The starting design is a 76-residue helical minibinder that rests its first and third helices against a mostly helical patch of a DRTGG domain-containing protein from the PVC group.

Target: MNLNHLLESARSETLWSTPDLGRAEVRHVIASDLMSDVLMVDIDHPLLLTSLVSDQALRTAHVVGAAGVLIANGKTPPDDMLDLARELGIPLARTPLSKFDAAVALGKALGK

Starting design: MNFETKKELQEAMKNLRAVVLKAYKNLSEEDIRAALKFFDDLYNGSKKFGEDSLGELLTEWKEAFIRRVAEKRANQ

Here is the predicted structure of the unmutated complex.
């Protein structure tokens, strides 16, 4: 499923992306607030779902080759997090849903 | 490993997961040493370019890796 369609399933607002990055194929979601656990997950090109509004989430996404980062709970990331998303080339979005409800919506969209 | 630019550091960061996963799956001393050295090389790069928040993250990841390896060995 392409990233934009997956993000729509979770009531997402895109904060930064490009047309090409939004068309990337996404098959998996990692939902976590513990970035050291994300590092060790053997999944290619996941969407990273987190409630962290910090550069740690983006740096972790960069290292694991995530297709993008989705911030739960309607949080607004600070401008320096948006700047880092653009620098690293990682789509950043947010959703009003809780991390659990977003994970359920994303899971349904992926047929899980 | 030594990085001439911040972009080289960022590109090298993409290899960290593969190195860490290999060491964690195999639990070989050689692979674990290679992962620890790679963490140190990346940390030194982060300091070279003033990327303090990246350096802190790398420290946390290295410590978590060491704990995960020790825990897995204890359960075998």
């Amino acid at each position: 499923m392409n990233l934009n369609h997956l993000l729509e399933s979770a009531r997402s607002e895109t904060l930064w992306s490009t047309p090409d990055l939004g068309r990337a194929e996404v098959r998996h979601v990692i939902a976590s607030d513990l970035m050291s656990d994300v590092l060790m997950v053997d999944i290619d090109h996941p969407l990273l779902l987190t409630s962290l509004v910090s550069d740690q989430a983006l740096r972790t996404a960069h290292v694991v080759g995530a297709a993008g980062v989705l911030i739960a709970n309607g949080k607004t990331p600070p401008d320096d997090m948006l700047d880092l998303a653009r620098e690293l080339g990682i789509p950043l979005a947010r959703t009003p849903l809780s991390k659990f409800d977003a994970a359920v919506a994303l899971g349904k969209a992926l047929g899980k | 490993m030594n990085f001439e630019t911040k972009k080289e550091l960022q590109e090298a960061m993409k290899n960290l997961r593969a190195v860490v996963l290999k060491a964690y799956k195999n639990l070989s001393e050689e692979d674990i040493r290679a992962a620890l050295k790679f963490f140190d090389d990346l940390y030194n790069g982060s300091k070279k370019f003033g990327e303090d928040s990246l350096g802190e993250l790398l420290t946390e990841w290295k410590e978590a890796f060491i704990r995960r390896v020790a825990e897995k060995r204890a359960n075998q």

From the binder's first helix, Met13 and Leu16 meet target Val63, while Val20, Leu21 and Tyr24 gather around target Met40. From the third, Leu54 and Leu57 lie against target Arg59, and Trp61 covers target Ser36, Leu39, Thr60 and Val63. Salt bridges include binder Glu51 with target Arg59 and binder Arg68 with target Asp37.

Nothing here is measured: all structures and binding effects are computational predictions. Each design makes swaps in the binder and is compared with the parent, the best design so far.

## Design 1

Problem: What happens with lysine in place of Leu16 and glycine in place of Leu54?

Solution: The pair is predicted to be tolerated, with no gain. The leucines' contacts with target Val63 and Arg59 disappear, but the binder shifts and its Lys14 reaches Val63, which may compensate. The parent stays.

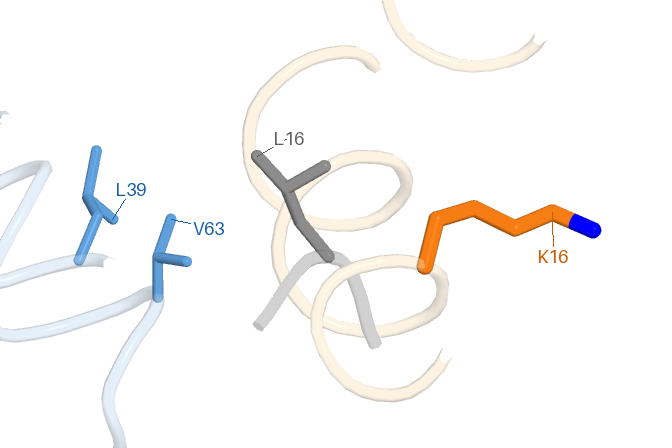
Lysine (orange) in place of Leu16 (gray), with target Leu39 and Val63 (blue). Throughout, dashed lines are the polar contacts of just the one model drawn; the text counts only contacts that most of the models share.

## Design 2

Problem: How does the binder fare with arginine in place of Val20 and tyrosine in place of Ala64?

Solution: It is expected to be a far weaker binder, and no reliable pose emerges. Val20 lies against target Met40, and Ala64 grazes target Ser36. Either larger side chain could crowd the interface.

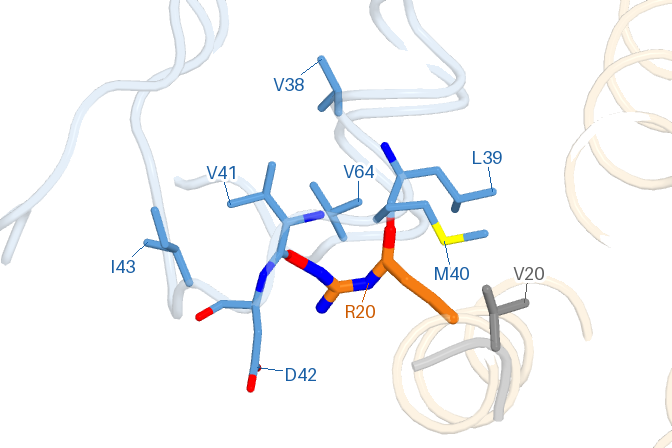
Arginine in place of Val20, with target Leu39, Met40 and Val41.

## Design 3

Problem: What does glutamine in place of Glu60 do in the third helix?

Solution: It comes out far ahead in the prediction and becomes the parent. Glu60 only brushes target Gln56, and glutamine adds just a light touch on target Ser36. Elsewhere, binder Gln10 trades its hydrogen bond with target Glu87 for bonds to Arg59 and His62. Removing a negative charge near target Asp37 and Asp55 may help, though the local contacts do not explain so large a gain.

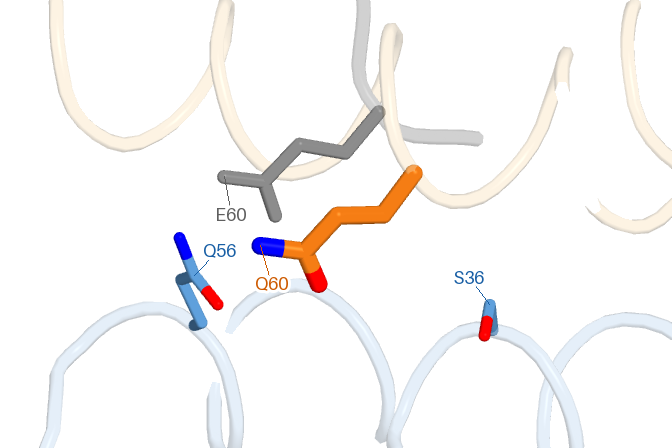
Glutamine in place of Glu60, with target Ser36 and Gln56.

## Design 4

Problem: What follows from leucine in place of Ser53 and histidine in place of Gln60?

Solution: The prediction puts this design far behind. Ser53 hydrogen-bonds to target Asp55 and, through backbone, to target Gln56. Leucine keeps neither bond, and histidine loses the light contacts of Gln60. Either swap could be responsible.

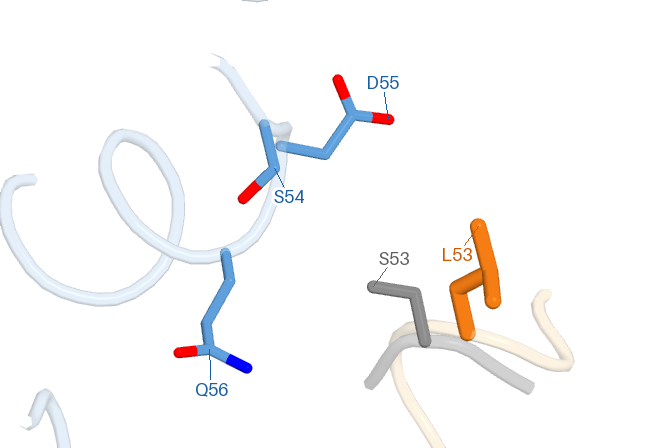
Leucine in place of Ser53, with target Asp55 and Gln56.

## Design 5

Problem: And with glutamate in place of Asp52 and tyrosine in place of Ser53?

Solution: The pair is predicted to be severely damaging. Binder position 52 has no lasting target contact either way, while tyrosine merely skims target Asp55. Suspicion falls on the loss of serine's hydrogen bonds.

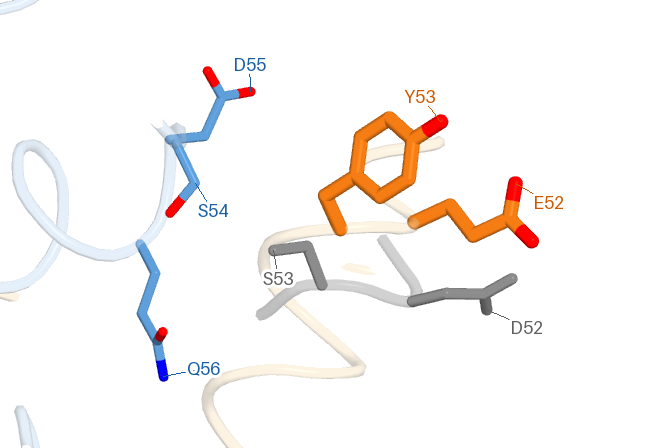
Tyrosine in place of Ser53 and glutamate in place of Asp52, with target Asp55 and Gln56.

## Design 6

Problem: What about glutamate in place of Ser53, on its own?

Solution: A much weaker binder is expected. Both hydrogen bonds go, and a negative charge arrives beside target Asp55. Three larger replacements have now lost these bonds, suggesting that the site suits a small polar residue.

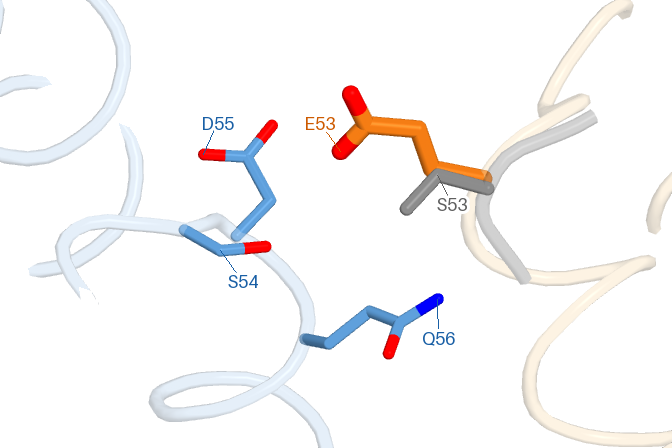
Glutamate in place of Ser53, with target Asp55 and Gln56.

## Design 7

Problem: Where do histidine in place of Glu56 and methionine in place of Trp61 leave the binder?

Solution: It comes out behind in the prediction. Binder position 56 just grazes target Gln56 in both forms. Methionine keeps tryptophan's contact with target Leu39 and reaches Ser36 and Thr60, but loses Met40. A flexible chain may fill this spot less well, although the swaps cannot be separated.

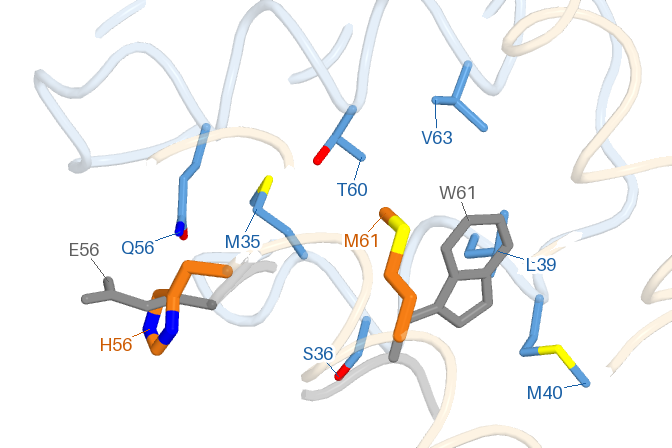
Methionine in place of Trp61 and histidine in place of Glu56, with target Ser36, Leu39, Met40, Gln56 and Thr60.

## Design 8

Problem: What comes of glutamine in place of Arg17 and aspartate in place of Ala64?

Solution: This is expected to be a stronger binder, and both swaps carry forward. Arg17 hydrogen-bonds to the backbone of target Val41, whereas glutamine bonds to the backbones of both Leu39 and Val41. An amide, able to donate and accept hydrogen bonds, suits exposed backbone. Aspartate also sits more fully against target Ser36 than alanine does, so the credit is undecided.

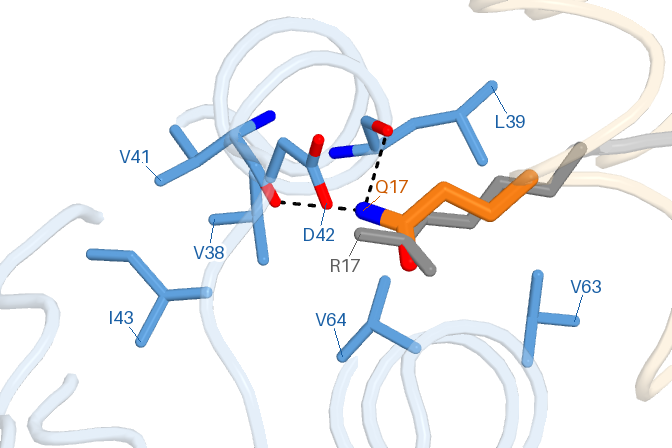
Glutamine in place of Arg17, with target Leu39, Val41 and Val64.

## Design 9

Problem: What is the effect of glutamate in place of Gln10, in the first helix?

Solution: The swap is predicted to be damaging. In this parent, Gln10 hydrogen-bonds to target Glu87, makes a backbone bond with His62 and touches Leu88. Glutamate gives these up for a salt bridge to target Arg59, with Glu87's like charge close by. The bridge apparently does not repay the losses.

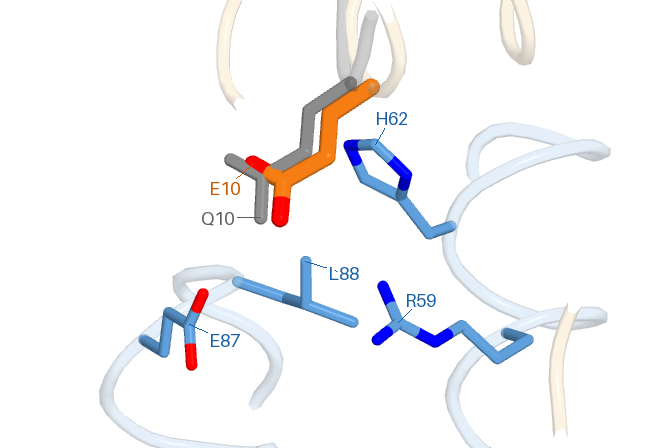
Glutamate in place of Gln10, with target Arg59, His62, Glu87 and Leu88.

## Design 10

Problem: How about tyrosine in place of Gln10 and leucine in place of Trp61?

Solution: The prediction is about level, so the parent stays. Tyrosine keeps the backbone bond with target His62 and lies against Glu87 and Leu88. Leucine holds target Ser36 and Leu39 but loses Thr60 and Val63. Binder Val20 now reaches Leu39, perhaps offsetting the loss.

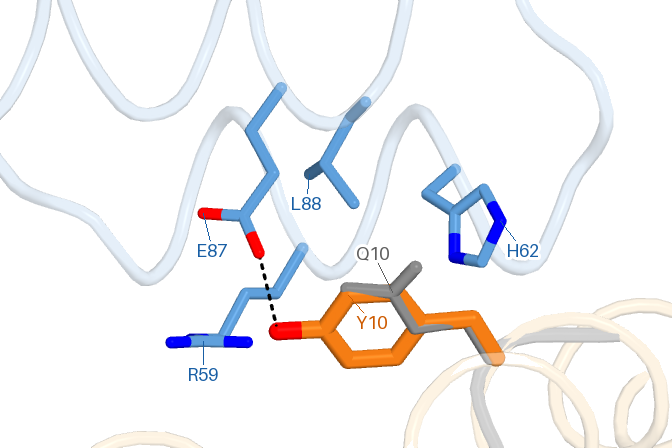
Tyrosine in place of Gln10, with target His62, Glu87 and Leu88.

## Design 11

Problem: What happens with arginine in place of loop residue Glu51 and glutamate in place of Leu54?

Solution: The design falls far behind in the prediction. The salt bridge to target Arg59 moves from binder position 51 to 54, and the new arginine finds no steady partner. Placing a positive charge near Arg59, or charging a formerly hydrophobic position, may cost more than the new bridge returns.

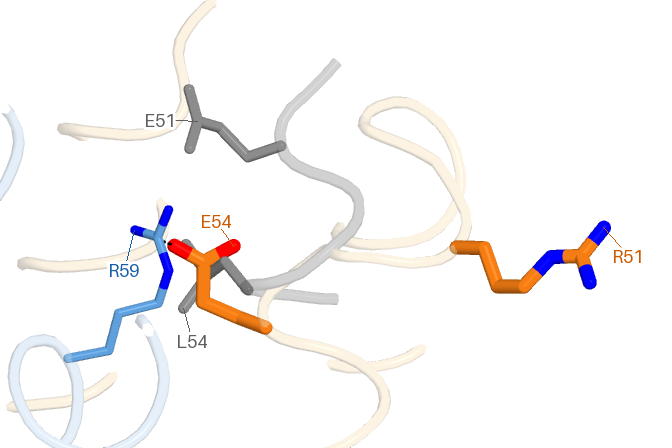
Glutamate in place of Leu54 and arginine in place of Glu51, with target Arg59.

## Design 12

Problem: What do phenylalanine in place of Gln10 and valine in place of Glu51 bring?

Solution: They are predicted to be strongly damaging. The binder takes a different pose, with both new side chains against target Val63 and their positions' old bonds to target His62, Glu87 and Arg59 gone. Two new hydrophobic groups may favor this other arrangement.

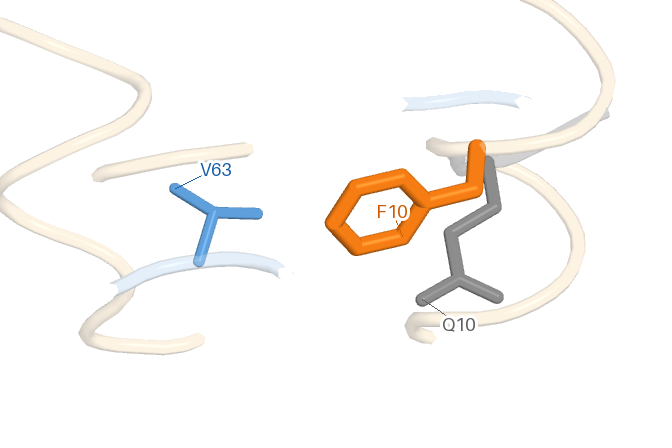
Phenylalanine in place of Gln10, with target Val63 and the old binder laid onto the new pose.

## Design 13

Problem: What changes with aspartate in place of Glu51?

Solution: This is expected to be a far weaker binder. The salt bridge to target Arg59 is lost, and aspartate only brushes target His62. One carbon shorter, it may carry its charge without reaching a partner.

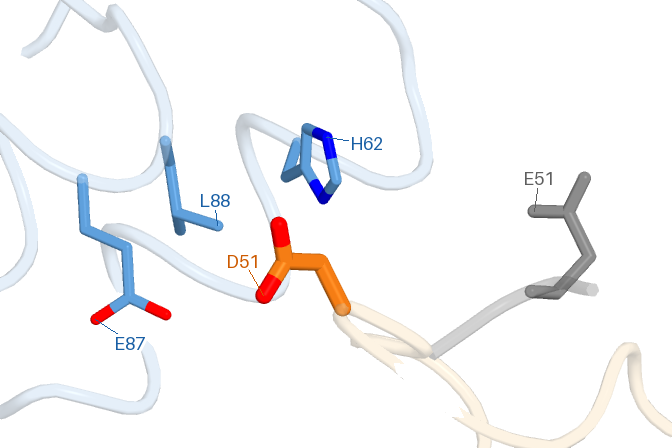
Aspartate in place of Glu51, with target His62, Glu87 and Leu88 and the old binder laid onto the new pose.

## Design 14

Problem: What results from leucine in place of Glu51 and tyrosine in place of Trp61?

Solution: The pair is predicted to be advantageous and gives the new parent. Leucine barely reaches target Arg59, so that salt bridge is dispensable in this combination. Tyrosine keeps target Ser36 and Leu39, exchanges Val63 for Met35, and hydrogen-bonds to Thr60. A ring tipped with a hydroxyl plausibly suits this partly polar surface, but neither swap is tested alone.

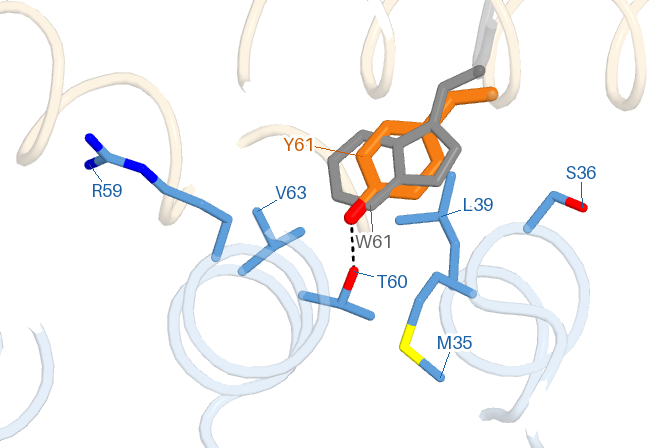
Tyrosine in place of Trp61, with target Met35, Ser36, Leu39 and Thr60.

## Design 15

Problem: What about arginine in place of Glu56 and tyrosine in place of Arg68?

Solution: The prediction leaves this design far behind, without a dependable pose. Glu56 hardly meets the target, whereas Arg68 pairs with target Asp37 and lies against Met40. Tyrosine cannot form that salt bridge, a likely but unproven cause.

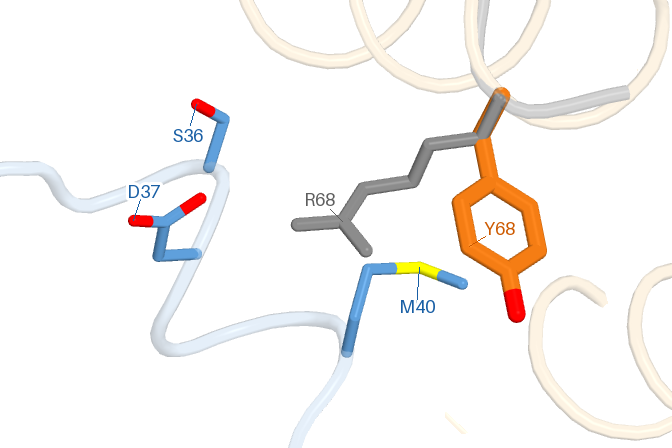
Tyrosine in place of Arg68, laid onto the parent's pose, with target Ser36, Asp37 and Met40.

## Design 16

Problem: How do aspartate in place of Tyr61 and leucine in place of Asp64 fare?

Solution: A much weaker binder is expected, and its placement is uncertain. Aspartate puts a short, charged group where a ring covers target Met35 and Leu39, probably a poor match. Leucine removes a like charge near target Asp37 but may crowd Ser36.

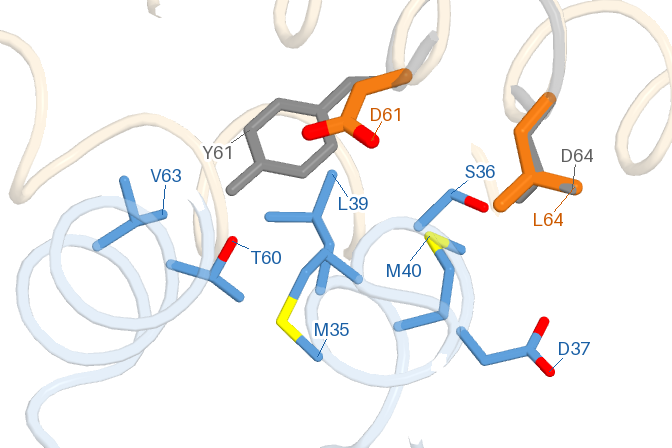
Aspartate in place of Tyr61 and leucine in place of Asp64, laid onto the parent's pose, with target Met35, Ser36, Asp37 and Leu39.

## Design 17

Problem: What does tryptophan in place of Tyr24 do in the first helix?

Solution: It is predicted to be tolerated. Either ring rests on target Met40, and a salt bridge gained between binder Lys25 and target Asp42 brings no clear benefit. The parent stays.

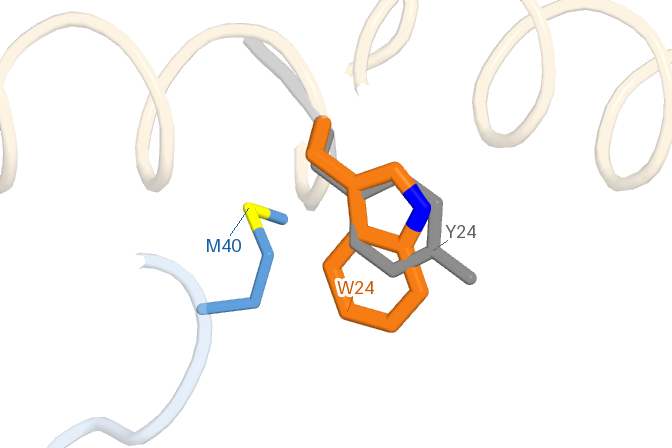
Tryptophan in place of Tyr24, with target Met40.

## Design 18

Problem: What follows from aspartate in place of Gln10 and glutamate in place of Asp31?

Solution: The design comes out level in the prediction and is not kept. Binder position 31, in the second helix, makes no steady target contact. Aspartate turns Gln10's hydrogen bond with target Arg59 into a salt bridge but sits near target Glu87, so attraction and repulsion may cancel.

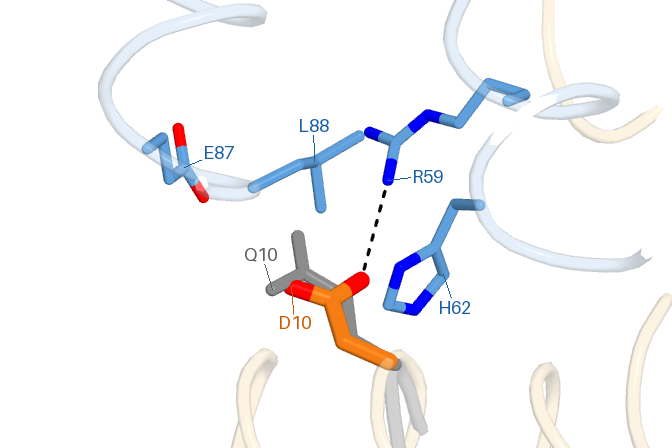
Aspartate in place of Gln10, with target Arg59, His62, Glu87 and Leu88.

## Design 19

Problem: What does glutamate in place of Gln10 do in the present parent?

Solution: It is predicted to be neutral, and the parent stays. Glutamate again pairs with target Arg59 near Glu87, but unlike in Design 9 it keeps the contacts with target His62 and Leu88. That may explain why one swap has different outcomes in different parents.

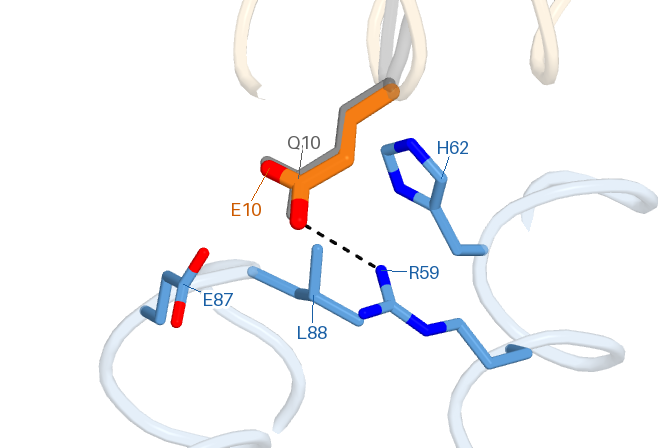
Glutamate in place of Gln10, with target Arg59, His62, Glu87 and Leu88.

## What the target wants

The best overall is Design 14: MNFETKKELQEAMKNLQAVVLKAYKNLSEEDIRAALKFFDDLYNGSKKFGLDSLGELLTQYKEDFIRRVAEKRANQ

It carries glutamine in place of Arg17, leucine in place of Glu51, glutamine in place of Glu60, tyrosine in place of Trp61 and aspartate in place of Ala64. It comes out far ahead of the start in the prediction, with a confidently modelled interface.

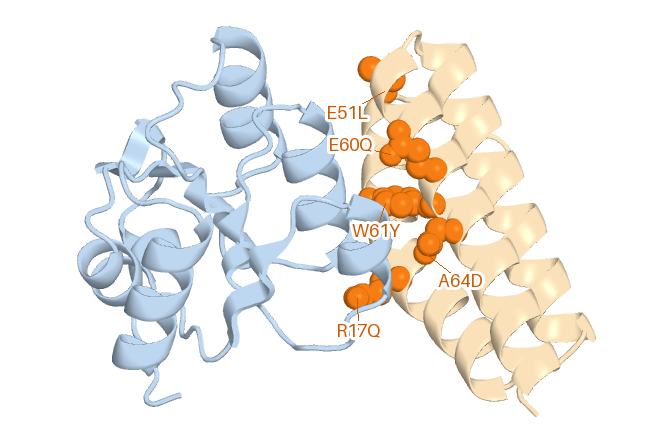
The final complex, with the target pale blue, the binder pale orange and the side chains that differ from the start as orange spheres.

The predictions favor a hydrophobic face edged with hydrogen bonds. Binder Met13 and Leu16 cover target Val63, Leu54 and Leu57 lie along target Arg59, and Val20, Leu21 and an aromatic residue at 24 surround target Met40. Leu16 and Leu54 appear to have some latitude.

The clearest predicted preferences, from single swaps, are neutral glutamine over glutamate at binder position 60 and serine over glutamate at 53. Paired swaps support glutamine at 17 for the target's backbone, tyrosine at 61 for target Leu39 and Thr60, a short side chain at 64, and arginine at 68 for target Asp37. Position 10 accepts several residues in designs that keep its backbone bond with target His62.

The predictions disfavor larger residues at 53 and aspartate in place of Glu51. Less certainly, they warn against arginine at 20, bulk at 64 and charge at 61. A new salt bridge to target Arg59 never brings a predicted gain in these designs.